# Fitting a nanobody to ribosomal protein uL23

The target is uL23, a protein of the large ribosomal subunit.

Target sequence: MNPRNVVIRPVVSEKSYALLAAGKYTFRVHDRAHKTQIRQAVEEIFGVRVLAVRTMNVKPKPKRRGHTSGHRRKWKKAVVQLHPDDSIELFEGQEA

Starting nanobody: EVQLVESGGGLVQAGGSLRLSCVASGIAVSDNILAWYRQPPGNERDWVATILIRGTNYADSVKGRFTVSRDNAKNTLYLQMNSLEPEDTATYYCWDFQNDIWGQGTLVTVSS

Backbone model:
Amino acid sequence: MNPRNVVIRPVVSEKSYALLAAGKYTFRVHDRAHKTQIRQAVEEIFGVRVLAVRTMNVKPKPKRRGHTSGHRRKWKKAVVQLHPDDSIELFEGQEA
Amino acid sequence: EVQLVESGGGLVQAGGSLRLSCVASGIAVSDNILAWYRQPPGNERDWVATILIRGTNYADSVKGRFTVSRDNAKNTLYLQMNSLEPEDTATYYCWDFQNDIWGQGTLVTVSS
Repeated sequence: MNPRNVVIRPVVSEKSYALLAAGKYTFRVHDRAHKTQIRQAVEEIFGVRVLAVRTMNVKPKPKRRGHTSGHRRKWKKAVVQLHPDDSIELFEGQEA
Repeated sequence: EVQLVESGGGLVQAGGSLRLSCVASGIAVSDNILAWYRQPPGNERDWVATILIRGTNYADSVKGRFTVSRDNAKNTLYLQMNSLEPEDTATYYCWDFQNDIWGQGTLVTVSS
């Protein structure tokens, strides 16, 4: 299991930022990733304990021009609940 | 615009040491989560180490032999590789997690 193949980047939104106060971190993950793979990857890469993982399939917005719809893939979002004593500082100046 | 440029790769004998550098522009290395990955010949990229805002984390296969660090004045991420083994032969990449930006890679070859 390759951590790069599972966790791609943080999801940056008003909703995902608000969840940080509850110890919940939102990531874009590989579309075929399972909860166990996501838990292991986040624990290994960031050195944290994961209590729960929730995944959601996200529909891409249809803003295509030309013939490059082959890059229009479902992507998967994961909301990862960390142990209360653990945190990942994703943004400069993040305090909560 | 974010750029990462790796250097310091080369040919080294088993048991030897190398230090890789990743010079960043467009970000401050102190403010970003950065990582080293490696791609052995004919294989997919594997995670090596992560440097967090506070703390570091290492893959089991390199723990105790590799050390990641940064120099904020030079805006550079380092990977100190000691006790190198032939299995460490790979192209090494640095990665900026927040921006999903990769460097071009630097080749490390470890001969027995």

The site on the target combines helix residues such as Arg4, Glu44, Ile45 and Phe46, strand residues Ile8 to Pro10 and Phe27, and loop residues including Val7 and Glu89 to Glu92. Numbering runs sequentially along each chain, without an antibody scheme. All structures and outcomes here are computed predictions, untested by experiment.

## 1. I33T, T50V, F97Y, D100R

Problem: True or false: combining I33T, T50V, F97Y and D100R strengthens predicted binding.

Solution: False; predicted binding gets far weaker. In the starting binder, Ile33 touches target Phe46, Thr50 hydrogen-bonds to the backbone of target Ile45, Phe97 fills a largely hydrophobic patch, and Asp100 rests against target Arg9. This candidate cannot be placed reliably, and no single swap can be blamed. The starting design remains the current lead.

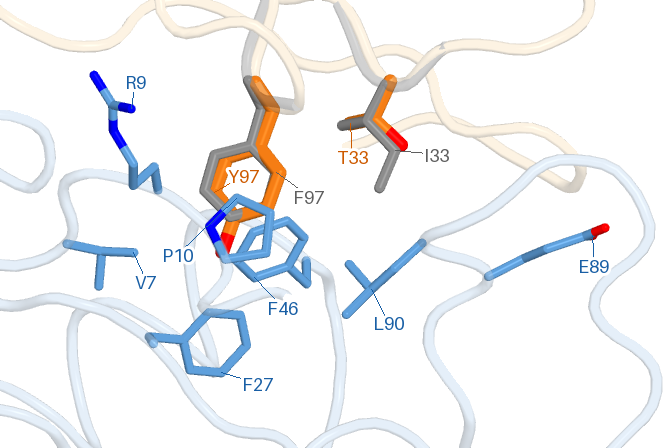
F97Y and I33T are overlaid on the earlier pose near target Pro10, Phe27 and Phe46, with old side chains gray, new ones orange and target residues blue. Here and below, any dashes link polar atoms that lie close in one sampled model; the description keeps to bonds found in a majority of the models.

## 2. Q98N

Problem: If we swap in Q98N, does the binder hold on any differently?

Solution: Not really; the predicted hold is about the same. In the binder's CDR3 loop, Gln98 hydrogen-bonds to the backbone of target Leu90. The shorter asparagine only grazes the target, and binder Phe97 loses its Leu90 contact. The swap is set aside.

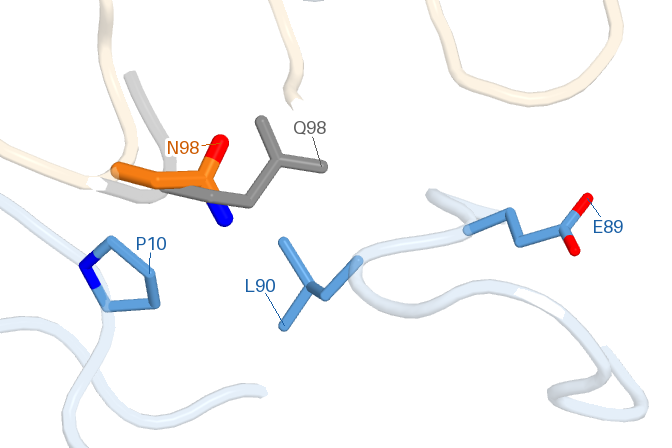
Q98N is shown beside target Pro10, Glu89 and Leu90.

## 3. D31L, I33L, T50N, L52Y

Problem: Is it true, as a colleague thinks, that the candidate with D31L, I33L, T50N and L52Y binds more poorly than the current lead?

Solution: Yes, far more poorly in the prediction. It removes a like charge near target Glu92, but also alters binder Ile33 and Leu52, which both touch target Phe46, and binder Thr50, the partner of target Ile45. No dependable complex emerges to separate these effects.

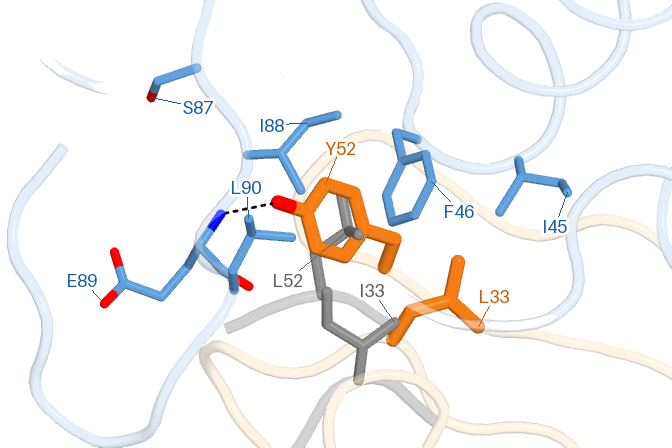
L52Y and I33L appear with target Ile45, Phe46 and Leu90.

## 4. F97P

Problem: True or false: F97P strengthens binding to the target.

Solution: False; computed binding is much weaker. Binder Phe97, in CDR3, lies against target Val7, Ile8, Arg9, Pro10, Phe27, Phe46 and Leu90, whereas the proline candidate finds no settled position. Proline probably cannot fill the ring's space and may also distort the loop.

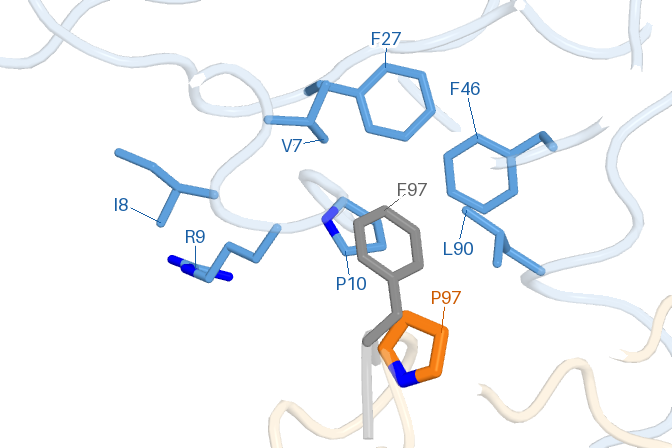
F97P is shown among target Val7 to Pro10, Phe27, Phe46 and Leu90.

## 5. D100G

Problem: If we swap in D100G, does the binder's grip change?

Solution: Yes, it is predicted to hold on better. Binder Asp100, in CDR3, leans on target Arg9, while glycine only brushes Ile8 and Arg9. Elsewhere, binder Asp46 gains a salt bridge to target Arg4. Removing the side chain may let the nanobody settle more comfortably. This candidate becomes the current lead.

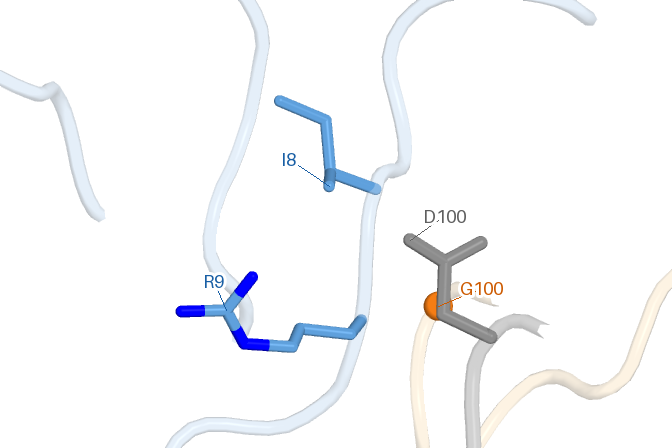
D100G appears next to target Ile8 and Arg9.

## 6. Q98N

Problem: A colleague expects Q98N, now added to D100G, to bind more poorly than the current lead. Do you agree?

Solution: No, it is predicted to bind more strongly. This time binder Asn98 keeps the hydrogen bond that glutamine makes to the backbone of target Leu90. Perhaps the flexible Gly100 nearby lets the shorter amide reach, though the contacts alone do not explain the gain. Q98N is carried forward.

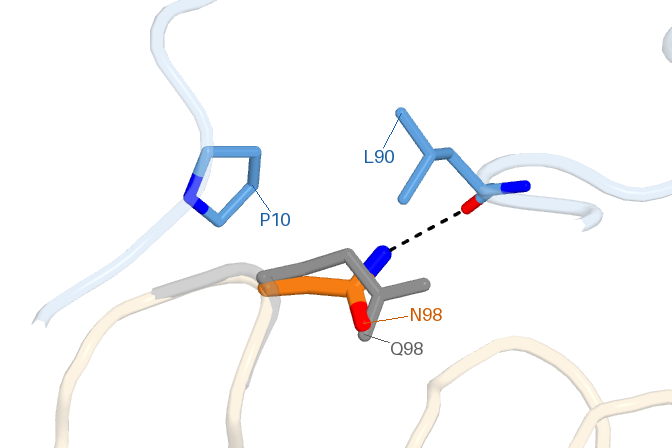
Q98N is drawn with target Pro10 and Leu90.

## 7. G100I

Problem: True or false: G100I tightens binding.

Solution: False; modelled binding falls sharply. Binder Gly100 sits at the edge of target Ile8 and Arg9, and with isoleucine there the complex has no trustworthy arrangement. Since glycine also outperforms aspartate, this position probably needs minimal bulk or a flexible backbone.

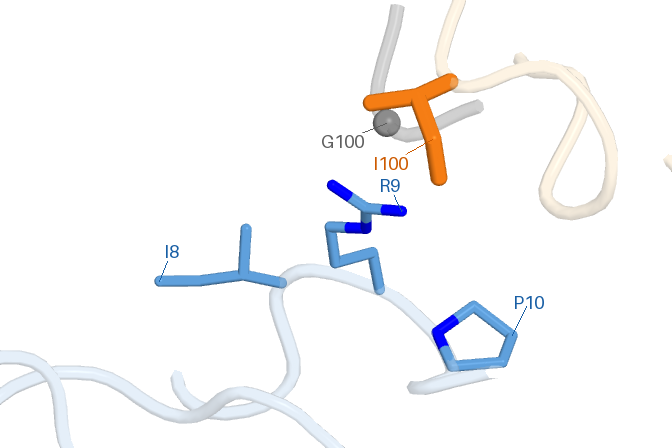
G100I is shown near target Ile8, Arg9 and Pro10.

## 8. F97L

Problem: With F97L swapped in, does the binder hold the target any differently?

Solution: Yes, its predicted hold loosens. Binder Leu97 still touches target Pro10 and Phe46 but gives up the ring's contacts with Val7, Arg9, Phe27 and Leu90. Binder Asn57 gains a hydrogen bond to the backbone of target Phe46, while binder Glu44 stops packing against target Asn2. Being hydrophobic is apparently not enough, since the ring's breadth also seems to matter.

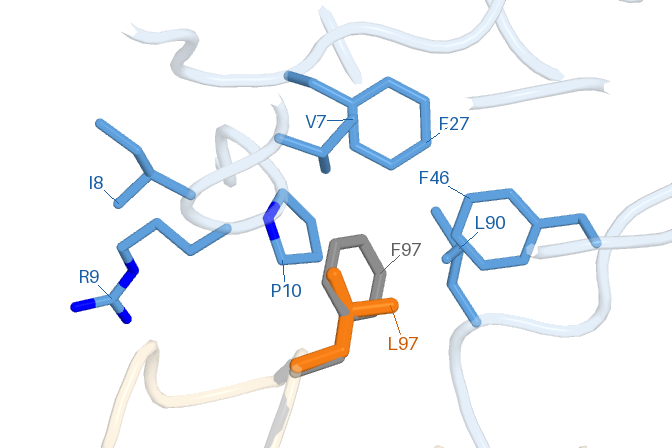
F97L is drawn among target Val7, Pro10, Phe27 and Phe46.

## 9. S30R

Problem: Is a colleague correct that the S30R candidate binds more poorly than the current lead?

Solution: No, predicted binding is comparable. Neither serine nor arginine at this CDR1 position makes lasting contact with the target, which probably explains why the added size and charge matter so little. The binder keeps Ser30.

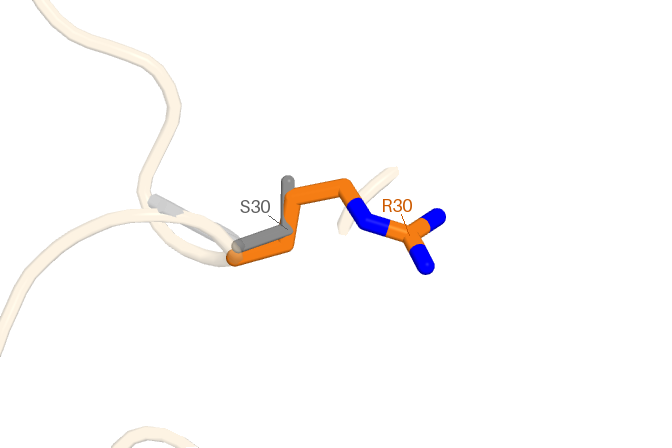
S30R is shown with no target residue close enough to draw.

## 10. I53R

Problem: True or false: I53R improves binding.

Solution: False; computed binding is essentially unchanged. Binder Ile53, in CDR2, rests on target Glu89. Arginine keeps that contact and adds a salt bridge and a hydrogen bond from its own backbone, while binder Arg54 also comes against Glu89. The cost of drawing charged groups out of water may cancel these gains. The swap is not kept.

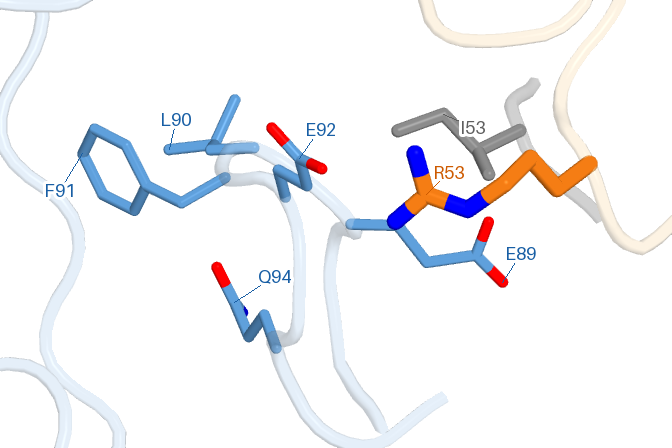
I53R appears beside target Glu89, Phe91 and Glu92.

## 11. N57F

Problem: If we swap in N57F, does the hold change?

Solution: Yes, the predicted hold is far weaker. Binder Asn57, in CDR2, hydrogen-bonds to the backbone of target Glu44, and the phenylalanine candidate cannot be positioned with confidence. The ring cannot replace that bond and may be too bulky for the spot.

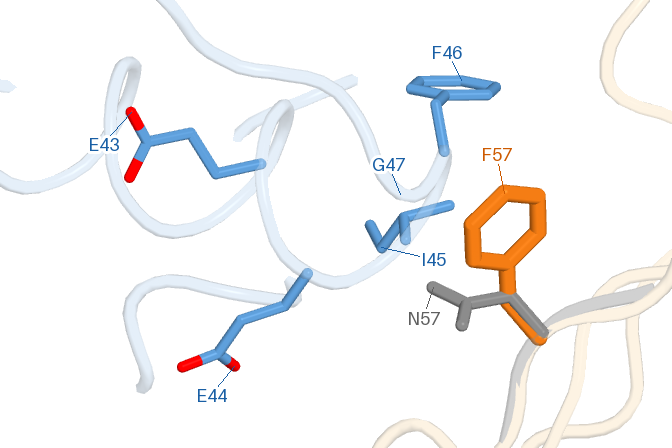
N57F is overlaid on the earlier pose beside target Glu43 to Gly47.

## 12. N98Y

Problem: A colleague suspects that N98Y weakens binding relative to the current lead. What is your opinion?

Solution: The prediction agrees that binding is weaker. Binder Tyr98 lies against target Pro10 and hydrogen-bonds through its own backbone to target Arg9, but the bond to the Leu90 backbone disappears. A compact amide seems better suited here, so Asn98 stays.

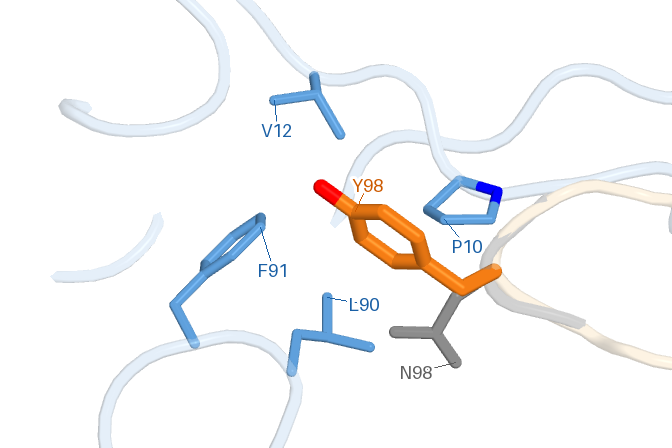
N98Y is shown with target Pro10, Val12, Leu90 and Phe91.

## 13. D31G, T50I, I53L, W95L

Problem: True or false: D31G, T50I, I53L and W95L together strengthen binding.

Solution: True, predicted binding improves. Binder Gly31 removes a negative charge near target Glu92. Binder Ile50 gives up threonine's hydrogen bond but covers both Ile45 and Phe46 of the target, and binder Leu53 reaches target Phe91 as well as Glu89. At binder position 95, tryptophan only skims target Val7 and Ile8, and leucine makes no lasting contact. Binder Phe97 also regains target Ile8, while binder Ile33 leaves target Phe46.

Less repulsion and broader hydrophobic contact are plausible reasons, but no swap can be credited alone. All four enter the current lead.

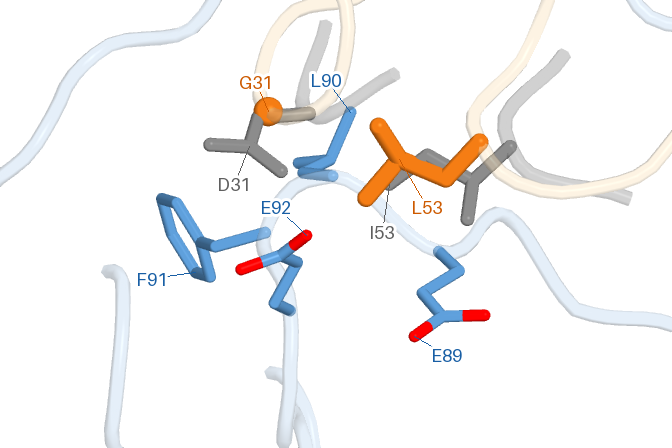
I53L and D31G are drawn beside target Glu89 to Glu92.

## 14. I50L, L52Y, L53I, N57D

Problem: If we swap in I50L, L52Y, L53I and N57D, does the binder hold on differently?

Solution: Yes, the modelled hold is much poorer, with no reliable placement. In the current lead, Ile50, Leu52 and Leu53 together cover target Ile45, Phe46, Glu89 and Phe91, and Asn57 bonds to the backbone of target Glu44 and Ile45. Aspartate lacks asparagine's side-chain hydrogen-bond donor, which may matter, but any of these CDR2 swaps could contribute.

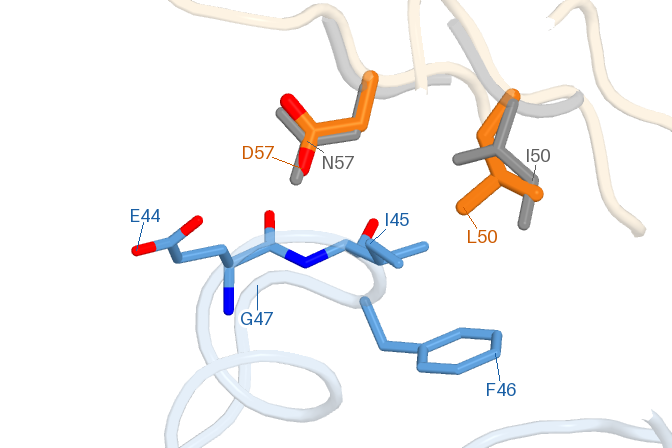
N57D and I50L are overlaid on the earlier pose near target Glu44 to Gly47.

## 15. I33L, F97S, N98H, N99S

Problem: Does the candidate with I33L, F97S, N98H and N99S bind more poorly than the current lead, as a colleague believes?

Solution: Yes, it is expected to bind far more poorly. Before the swaps, binder Ile33 and Asn98 engage target Leu90, Phe97 fills its patch, and Asn99 grazes target Arg9. Afterwards, the arrangement is too uncertain to read. Losing the ring is a likely contributor, given the single swaps at position 97, but it is not isolated here.

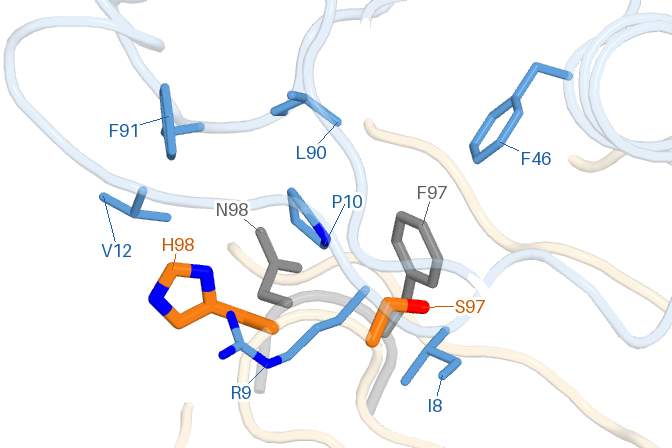
F97S and N98H are overlaid on the earlier pose near target Pro10, Phe46 and Leu90.

## 16. N57Y, F97V, N99F, G100S

Problem: True or false: the combination of N57Y, F97V, N99F and G100S strengthens binding.

Solution: False; predicted binding drops steeply, and no convincing complex emerges. The binder loses the hydrogen-bonding amide of Asn57 and the broad ring of Phe97, and gains bulk at positions 99 and 100 near target Arg9. Their separate shares are unknown, and the current lead stands.

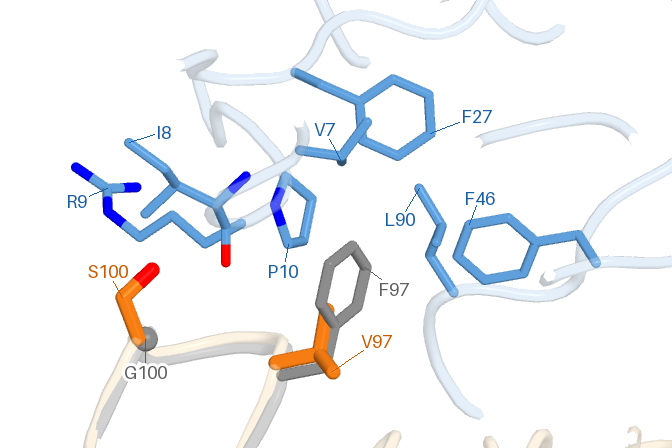
F97V and G100S are overlaid on the earlier pose near target Ile8, Arg9, Phe27 and Phe46.

## What the target wants

The best design overall carries D31G, T50I, I53L, W95L, Q98N and D100G. It is predicted to bind far better than the start, with a confidently modelled interface.

Final sequence: EVQLVESGGGLVQAGGSLRLSCVASGIAVSGNILAWYRQPPGNERDWVAIILLRGTNYADSVKGRFTVSRDNAKNTLYLQMNSLEPEDTATYYCLDFNNGIWGQGTLVTVSS

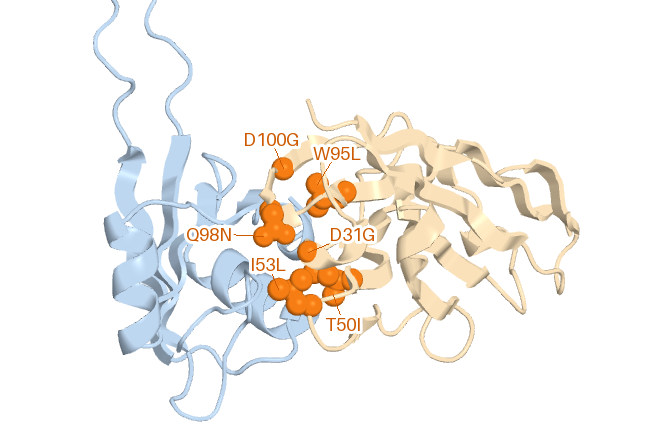
The whole final complex shows the target in pale blue and the binder in pale orange, with side chains that differ from the start as orange spheres.

The predictions favor phenylalanine at binder position 97, spread across target Val7 to Pro10, Phe27 and Phe46. They also favor two small amides that bond to the target's backbone, with binder Asn57 meeting Glu44 and Ile45 and binder Asn98 meeting Leu90. Glycine does best among the residues tried at binder position 100, and Asn98 helps only once it is present.

The favored binder also sets aliphatic Ile50, Leu52 and Leu53 against target Ile45, Phe46 and Phe91, rests Ile33 on target Leu90, and has no negative charge at position 31, although support for these choices comes mostly from grouped swaps. Binder Trp47 adds packing against target Arg4, Glu44 and Ile45, while binder Asp46 and Arg54 form salt bridges with target Arg4 and Glu89, respectively.

The predictions argue against shrinking binder Phe97, putting aromatic rings at 57 or 98, or adding bulk at 100. Arginine at 30 or 53 brings no predicted gain, even where it makes a new salt bridge.